Client: The target is a bacterial XRE family transcriptional regulator: MPKKPPDSPILDARYWKLMKRVAANIKRVRSERRLTQEDMLSLGFERRWFQRIESGTYSVSLPTLDRLARAFKVDVSEFFHP

The starting antibody Fv, numbered sequentially along each chain, is: VH: EVKLLESGPGLVQPSQTLSLTCTVSGFSLTDYDVSWVRQPPGKGLEWIAAILLYGITRYNSALKSRLSINRDTSKSQVFLKMNSLQTEDTAIYFCTRGGTSRQEMYWGPGTMVTVSS VL: DIQMTQSPPSLSASLGDKVTITCQASQDVDDLVAWYQQKPGKAPRQLIRYASRLALGTPSRFSGSGSGRDFSFSISNVASEDIASYYCLQYTPKETFGAGTKLEIK

Backbone model:
């Protein structure tokens, strides 16, 4: 399984704190919709990839966040709550 | 304005099948989950079932063999069926719409179902 | 299924007291716990979600804490309008309510 990339000037500790926050919010929204990680498979999200997204060890793209927001029927801003 | 309204038979006999309808307005069933929760007189709350986004269903395991939840999104209705009723199924039955941190959870006023000979 | 053991089953408090209600889950439920208030003859109202986040319109004297299996709900400065039954709920993703706690004011 891919691991979090090593820290760099662009992908530093502050960035990975943001990814942990985004991951936690994705898990929160999925849980509020009562969806399991298995349900995400049937929505077209590959198992290992989605697990990395929710672990906060993956640098998610805006297209992926948009796709998740559409799947959960929420605004993408939901993934950035403090 | 978001509203949910339960309707049902009121009085049913043991062994019969309960059919409840939750009619919703102010939101689309394609965008929100709807759940059923019951409360026997003088007792606590018991979650029964939910129908989620994409029509995914969830059931209380103790009741699952007797339950069916369905919806008609074009009519804004959610349906609950419970087979083989017993007197212990006497309760107020509520339907609810799920919420998020920015979207409130809503409850209907409930409908009383009495299971009695 | 996951059980939620809620205690105490009833509670008597004076105006201005702080009261605490607990729930213990039979399994780890992360922070997927909500707290509900139900006044007699009314539908329940969600006060807290995600263990500690106040629902919209919940007064700040209500609070929740915990993660994993042990959860607490507190009311600071208890007022007469707080006379109600209180329920915890876990939602991972099937839902289980605690048995409830009736709050009375002395």
């Amino acid at each position: 399984m891919p691991k979090k990339p090593p820290d760099s000037p662009i992908l530093d500790a502050r960035y990975w704190k943001l990814m942990k926050r985004v991951a936690a919010n994705i898990k929160r929204v999925r849980s509020e919709r009562r969806l399991t990680q298995e349900d995400m498979l049937s929505l077209g999200f590959e198992r290992r990839w989605f697990q990395r997204i929710e672990s906060g060890t993956y640098s998610v793209s805006l297209p992926t966040l948009d796709r998740l927001a559409r799947a959960f029927k929420v605004d993408v801003s939901e993934f950035f709550h403090p | 304005e978001v509203k949910l309204l339960e309707s049902g038979p009121g009085l049913v006999q043991p062994s019969q099948t309960l059919s409840l309808t939750c009619t919703v307005s102010g939101f689309s069933l394609t965008d929100y989950d709807v759940s059923w929760v019951r409360q026997p007189p003088g007792k606590g709350l018991e979650w029964i079932a939910a129908i989620l986004l994409y029509g995914i269903t969830r059931y209380n395991s103790a009741l699952k063999s007797r339950l069916s939840i369905n919806r008609d999104t074009s009519k804004s209705q959610v349906f609950l069926k419970m087979n083989s009723l017993q007197t212990e199924d006497t309760a107020i039955y509520f339907c609810t719409r799920g919420g998020t941190s920015r979207q409130e959870m809503y409850w209907g006023p409930g409908t009383m179902v009495t299971v009695s000979s | 299924d996951i059980q939620m053991t809620q205690s105490p089953p009833s509670l008597s408090a004076s105006l201005g007291d702080k009261v605490t209600i607990t729930c213990q889950a039979s399994q780890d439920v992360d922070d997927l716990v909500a707290w509900y208030q139900q006044k007699p003859g009314k539908a329940p109202r969600q006060l807290i979600r995600y263990a500690s986040r106040l629902a919209l319109g919940t007064p700040s004297r209500f609070s929740g804490s915990g993660s994993g299996r042990d959860f607490s709900f507190s009311i600071s400065n208890v007022a007469s309008e707080d006379i109600a039954s209180y329920y915890c709920l876990q939602y991972t993703p099937k839902e289980t309510f605690g048995a409830g706690t009736k709050l009375e004011i002395k």

Consultant: Every structure and binding outcome here is a computed prediction, not a measurement.

Client: Heavy Thr30 grazes target Lys73, heavy Ser101 hydrogen-bonds to target Arg28 and Glu78, and light Arg53 sits near that Arg28. Would heavy threonine 30 to aspartate, heavy serine 101 to threonine and light arginine 53 to tyrosine improve the binder?

Consultant: Probably, yes; this becomes the current lead. Light Tyr53 lies against target Arg28 and His81, heavy Thr101 bonds to target Arg28 and Glu32, and heavy Asp30 stays peripheral. Relieving repulsion between arginines may help, though the mutations come together.

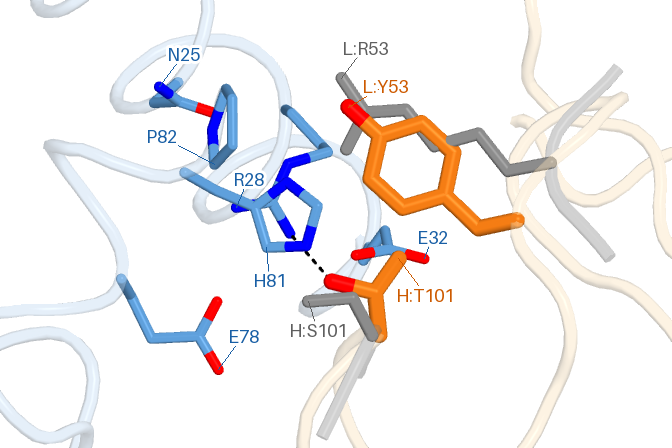
Heavy serine 101 to threonine and light arginine 53 to tyrosine, old side chains gray and new orange, with target residues including Arg28 and His81 in blue. The close-ups each come from a single predicted structure, whose polar contacts are dashed; some don't hold up in repeat predictions, and the text doesn't count them.

Client: Light Tyr91 touches and hydrogen-bonds to target Glu32. Does light tyrosine 91 to histidine damage the interface?

Consultant: Yes, binding likely suffers. Histidine only brushes target Ser31, Glu32 and Arg34, perhaps lacking tyrosine's reach.

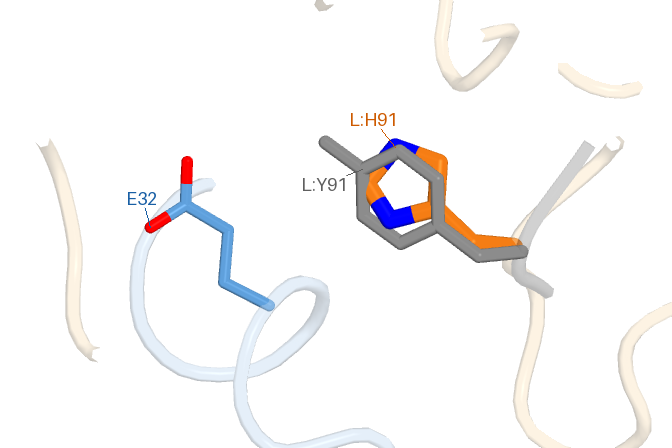
Light tyrosine 91 to histidine, beside target Glu32.

Client: Heavy Tyr32 skims target Arg33. Does the heavy tyrosine 32 to aspartate mutant bind more tightly?

Consultant: No, predicted binding is essentially unchanged, so the current lead stays. Aspartate forms a salt bridge with that arginine, which may only repay the cost of shedding water.

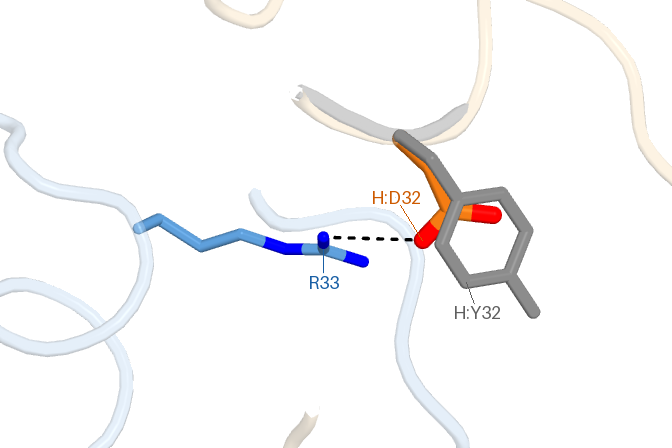
Heavy tyrosine 32 to aspartate, beside target Arg33.

Client: Heavy Leu53 rests against target Arg33, Phe72 and Lys73, heavy Gly98 has no lasting contact, and heavy Thr101 bonds to target Arg28 and Glu32. Is binding tighter or looser with heavy leucine 53 to tyrosine, glycine 98 to glutamate and threonine 101 to aspartate?

Consultant: Looser, by prediction. Heavy Tyr53 reaches target Ala71's backbone, while heavy Glu98 and Asp101 form salt bridges with target Arg34 and Arg28, respectively. The aspartate also approaches target Glu32 and Glu78, so repulsion may contribute.

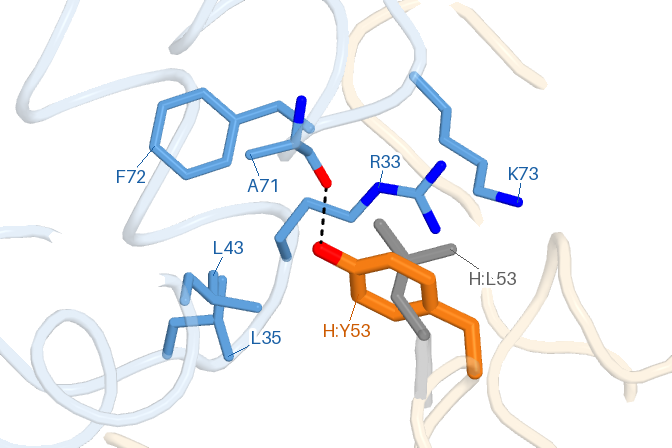
Heavy leucine 53 to tyrosine, near target Arg33, Ala71 and Lys73.

Client: Light Tyr53 lies against target Arg28 and His81. Would light tyrosine 53 to lysine help?

Consultant: Probably not; it looks far worse. Lysine merely grazes target Pro82. Losing the ring's packing and restoring positive charge near an arginine could both hurt.

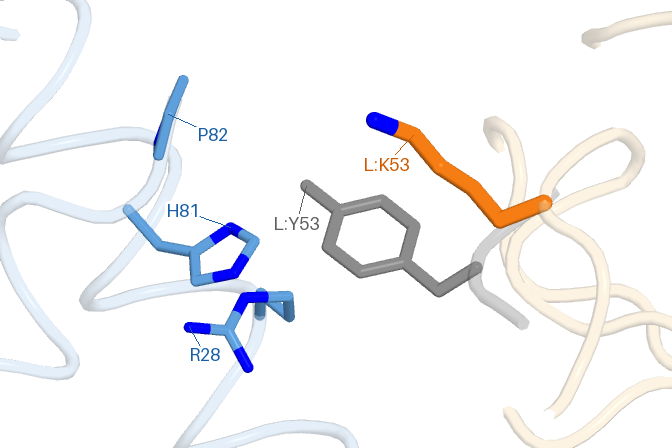
Light tyrosine 53 to lysine, with target Arg28, His81 and Pro82.

Client: Heavy Ser35 hydrogen-bonds to target Arg34, and light Tyr50 leans on target Arg28. Do heavy serine 35 to phenylalanine and light tyrosine 50 to leucine harm the interface?

Consultant: Yes, binding likely suffers greatly. Both replacements still touch their arginines, but a hydrogen bond and the tyrosine ring are gone. Either loss could matter.

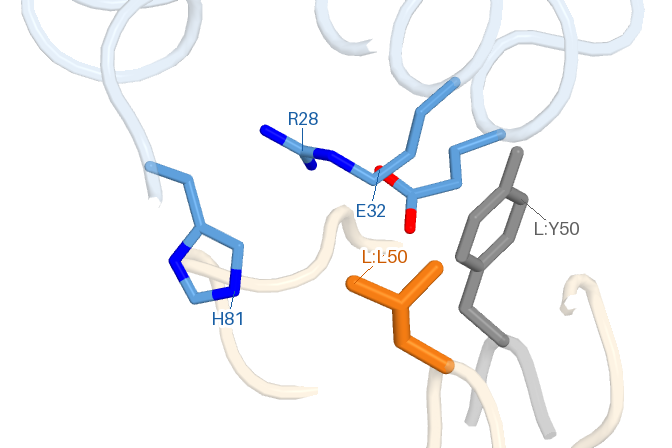
Light tyrosine 50 to leucine, with target Arg28, Glu32 and His81.

Client: Heavy Tyr54 contacts target Leu43 and Ala71, bonding to the latter's backbone. Does heavy tyrosine 54 to glutamate tighten binding?

Consultant: No; predicted binding is weaker. Glutamate keeps only the leucine contact, and its charge probably suits this nonpolar patch poorly.

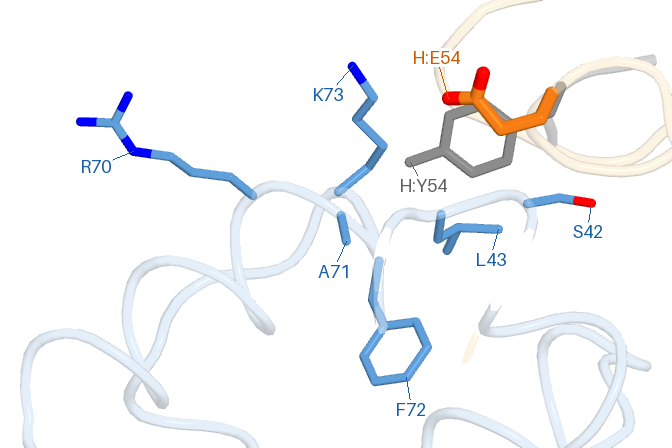
Heavy tyrosine 54 to glutamate, near target Leu43 and Ala71.

Client: Heavy Leu52 presses against target Arg34. Is the heavy leucine 52 to methionine mutant tighter or looser?

Consultant: Looser, as modelled. Methionine still touches that arginine, but heavy Arg58 loses its bond to the arginine's backbone, suggesting a disturbed local fit.

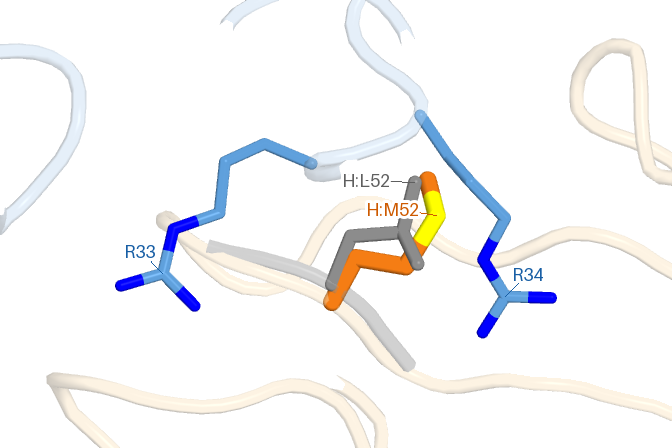
Heavy leucine 52 to methionine, with target Arg33 and Arg34.

Client: Heavy Asp30 grazes target Lys73, heavy Gly98 lacks a stable partner, and heavy Gly99 skims target Glu32 and Arg33. Would heavy aspartate 30 to asparagine, glycine 98 to serine and glycine 99 to valine improve things?

Consultant: Probably not; it looks far worse. Serine bonds to target Arg34, asparagine and valine make little contact, and light Tyr91 loses its packing against target Glu32. The loop may need glycine's flexibility, though no mutation is isolated.

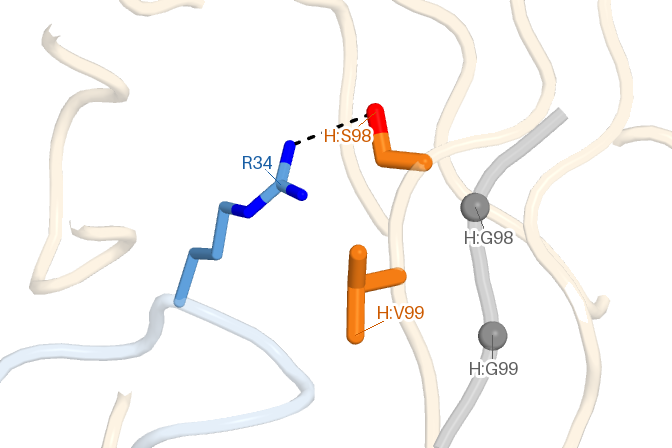
Heavy glycine 98 to serine and glycine 99 to valine near target Arg34, with the old binder overlaid on the new pose.

Client: Light Tyr50 leans on target Arg28. Does light tyrosine 50 to aspartate damage the interface?

Consultant: Yes, binding likely suffers badly. Aspartate gains a salt bridge with that arginine but sits near target Glu32. Repulsion and the missing ring plausibly outweigh the gain.

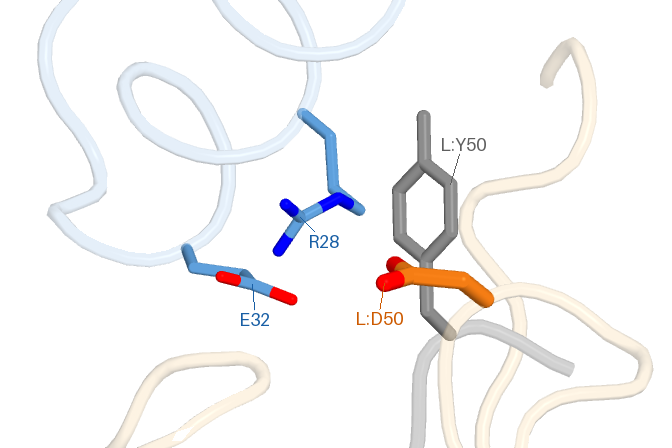
Light tyrosine 50 to aspartate, with target Arg28 and Glu32.

Client: Heavy Tyr54 contacts target Leu43 and Ala71; heavy Thr101, target Arg28 and Glu32; and heavy Arg102, target Ser77, Glu78 and His81. Do heavy tyrosine 54 to phenylalanine, threonine 101 to glycine and arginine 102 to lysine tighten binding?

Consultant: No, computed binding is about the same, and they are not kept. Phenylalanine retains the packing without the hydrogen bond, suggesting the ring matters more than the hydroxyl. Glycine's backbone bonds to target Glu32, while lysine brushes target Glu78.

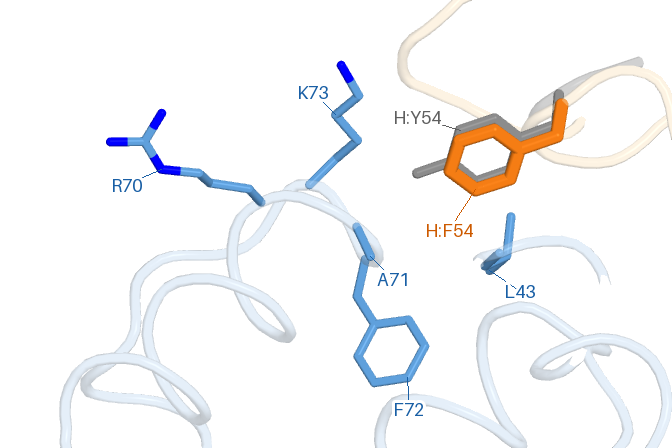
Heavy tyrosine 54 to phenylalanine, near target Leu43 and Ala71.

Client: Heavy Asp33 forms salt bridges with target Arg33 and Arg34. Is the heavy aspartate 33 to isoleucine mutant tighter or looser?

Consultant: Tighter, by prediction, making it the current lead. Isoleucine gives up both bridges and rests against target Arg33. Arginine's stem offers nonpolar surface, and burying isoleucine there may cost less than burying a charge.

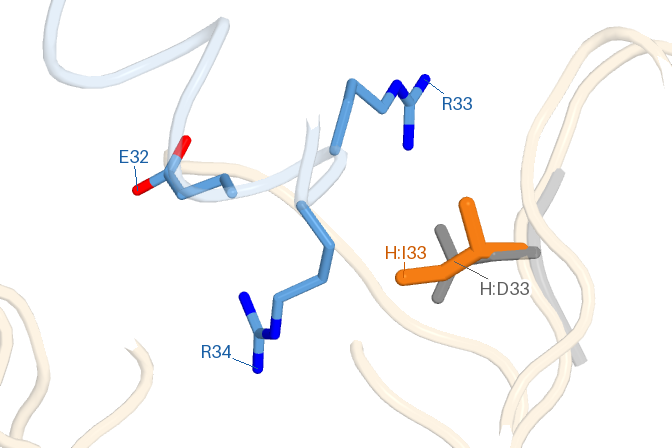
Heavy aspartate 33 to isoleucine, with target Glu32, Arg33 and Arg34.

Client: Light Leu32 touches target Ser31, and light Arg49, in the framework, forms a salt bridge with target Glu32. Would light leucine 32 to serine and arginine 49 to threonine make a better binder?

Consultant: Probably, yes; both join the current lead. Each hydrogen-bonds to its predecessor's partner, and heavy Thr101 gains contacts with target Arg28 and Glu78. Smaller side chains may let the surfaces settle together, though neither mutation earns sole credit.

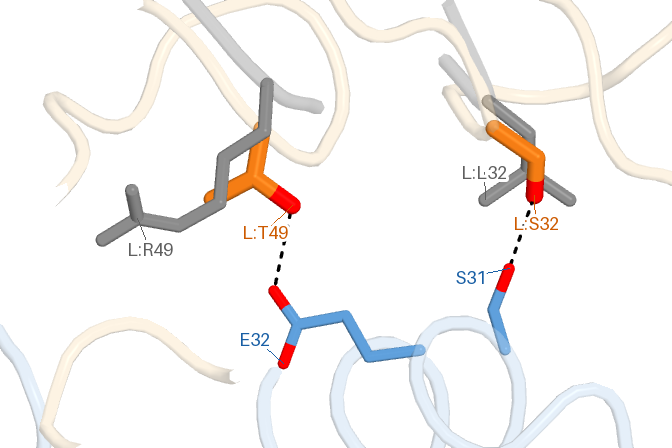
Light leucine 32 to serine and arginine 49 to threonine, with target Ser31 and Glu32.

Client: Heavy Arg102 touches and bonds to target Ser77 and Glu78. Does heavy arginine 102 to asparagine hurt?

Consultant: No, binding likely holds, though the current lead stays. Asparagine still touches the glutamate, and new bonds from heavy Thr101 to target Glu32 may offset the losses.

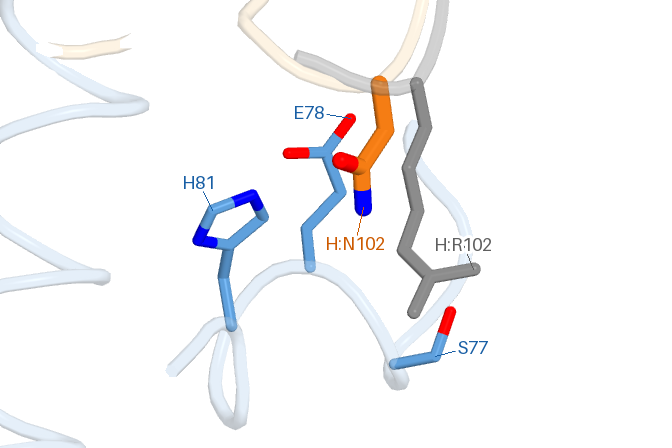
Heavy arginine 102 to asparagine, with target Ser77, Glu78 and His81.

Client: Light Tyr53 still lies against target Arg28 and His81. Does light tyrosine 53 to glutamine strengthen binding?

Consultant: No; predicted binding is far weaker. Glutamine hardly reaches either residue. Since a neutral replacement suffers as lysine does, the ring itself seems important.

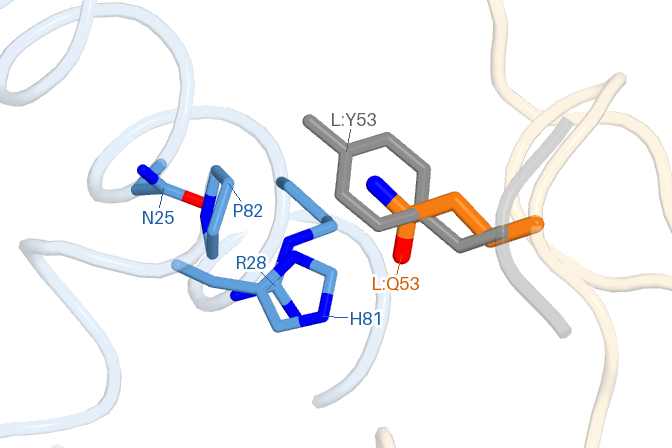
Light tyrosine 53 to glutamine, near target Arg28 and His81.

Client: Light Glu95 forms a salt bridge with target Arg34. Is the light glutamate 95 to aspartate mutant tighter or looser?

Consultant: Neither; expected affinity matches the current lead, which stays. The bridge survives, so either acid's length apparently serves.

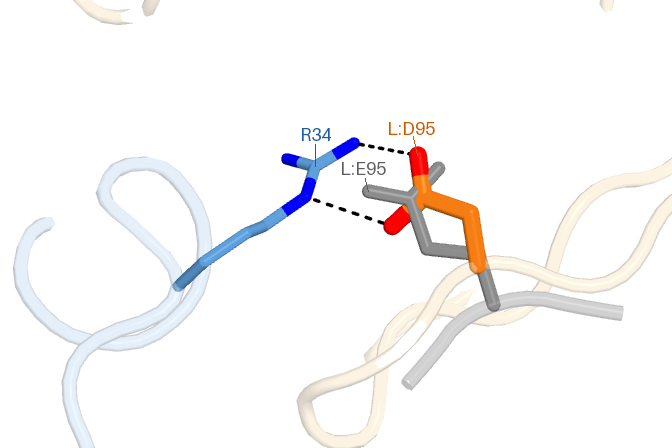
Light glutamate 95 to aspartate, beside target Arg34.

Client: Heavy Arg58 pairs with target Asp39 and bonds to target Arg34's backbone, while heavy Arg102 holds target Ser77 and Glu78. Would heavy arginine 58 to threonine and arginine 102 to threonine help?

Consultant: Probably not; it looks far worse. Heavy Thr102 bonds to target Glu78, but heavy Thr58 has no lasting contact. Since heavy 102 tolerates asparagine, losing heavy Arg58 is the likelier cause, though it is not isolated.

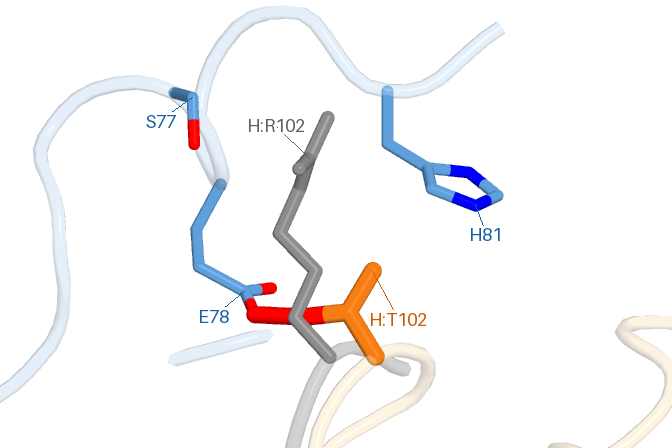
Heavy arginine 102 to threonine, with target Ser77, Glu78 and His81.

Client: Which design is best overall?

Consultant: The current lead, carrying heavy Asp30, Ile33 and Thr101 with light Ser32, Thr49 and Tyr53. It is predicted to bind far better than the start: VH: EVKLLESGPGLVQPSQTLSLTCTVSGFSLDDYIVSWVRQPPGKGLEWIAAILLYGITRYNSALKSRLSINRDTSKSQVFLKMNSLQTEDTAIYFCTRGGTTRQEMYWGPGTMVTVSS VL: DIQMTQSPPSLSASLGDKVTITCQASQDVDDSVAWYQQKPGKAPRQLITYASYLALGTPSRFSGSGSGRDFSFSISNVASEDIASYYCLQYTPKETFGAGTKLEIK

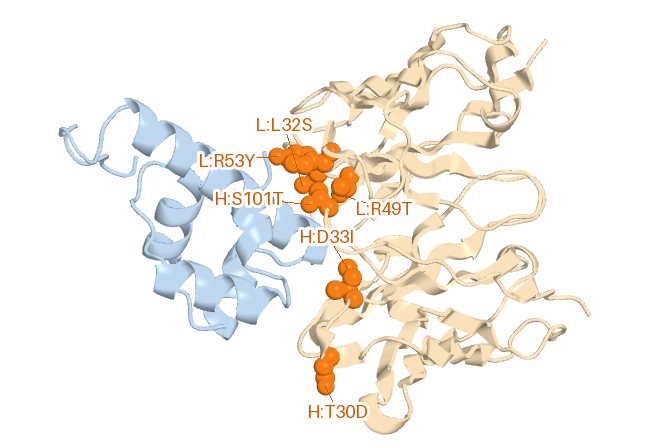
The final complex, target pale blue and binder pale orange, with side chains that differ from the start as orange spheres.

Client: What does this target want from a binder?

Consultant: The predictions favor aromatic rings at light 50 and 53 against target Arg28, and at heavy 54 against target Leu43 and Ala71. Around target Arg33 and Arg34, they favor branched nonpolar residues at heavy 33, 52 and 53, tyrosine at light 91 and an acid at light 95, with heavy Arg58 reaching target Asp39. Small polar residues at light 32 and 49, taken together, suit target Ser31 and Glu32, while heavy 102 is more forgiving.

They disfavor acids aimed at target Arg28, which has glutamates nearby, and possibly side chains at heavy 98 and 99. On this charged surface, well-fitted packing tends to do more for predicted binding than an extra salt bridge.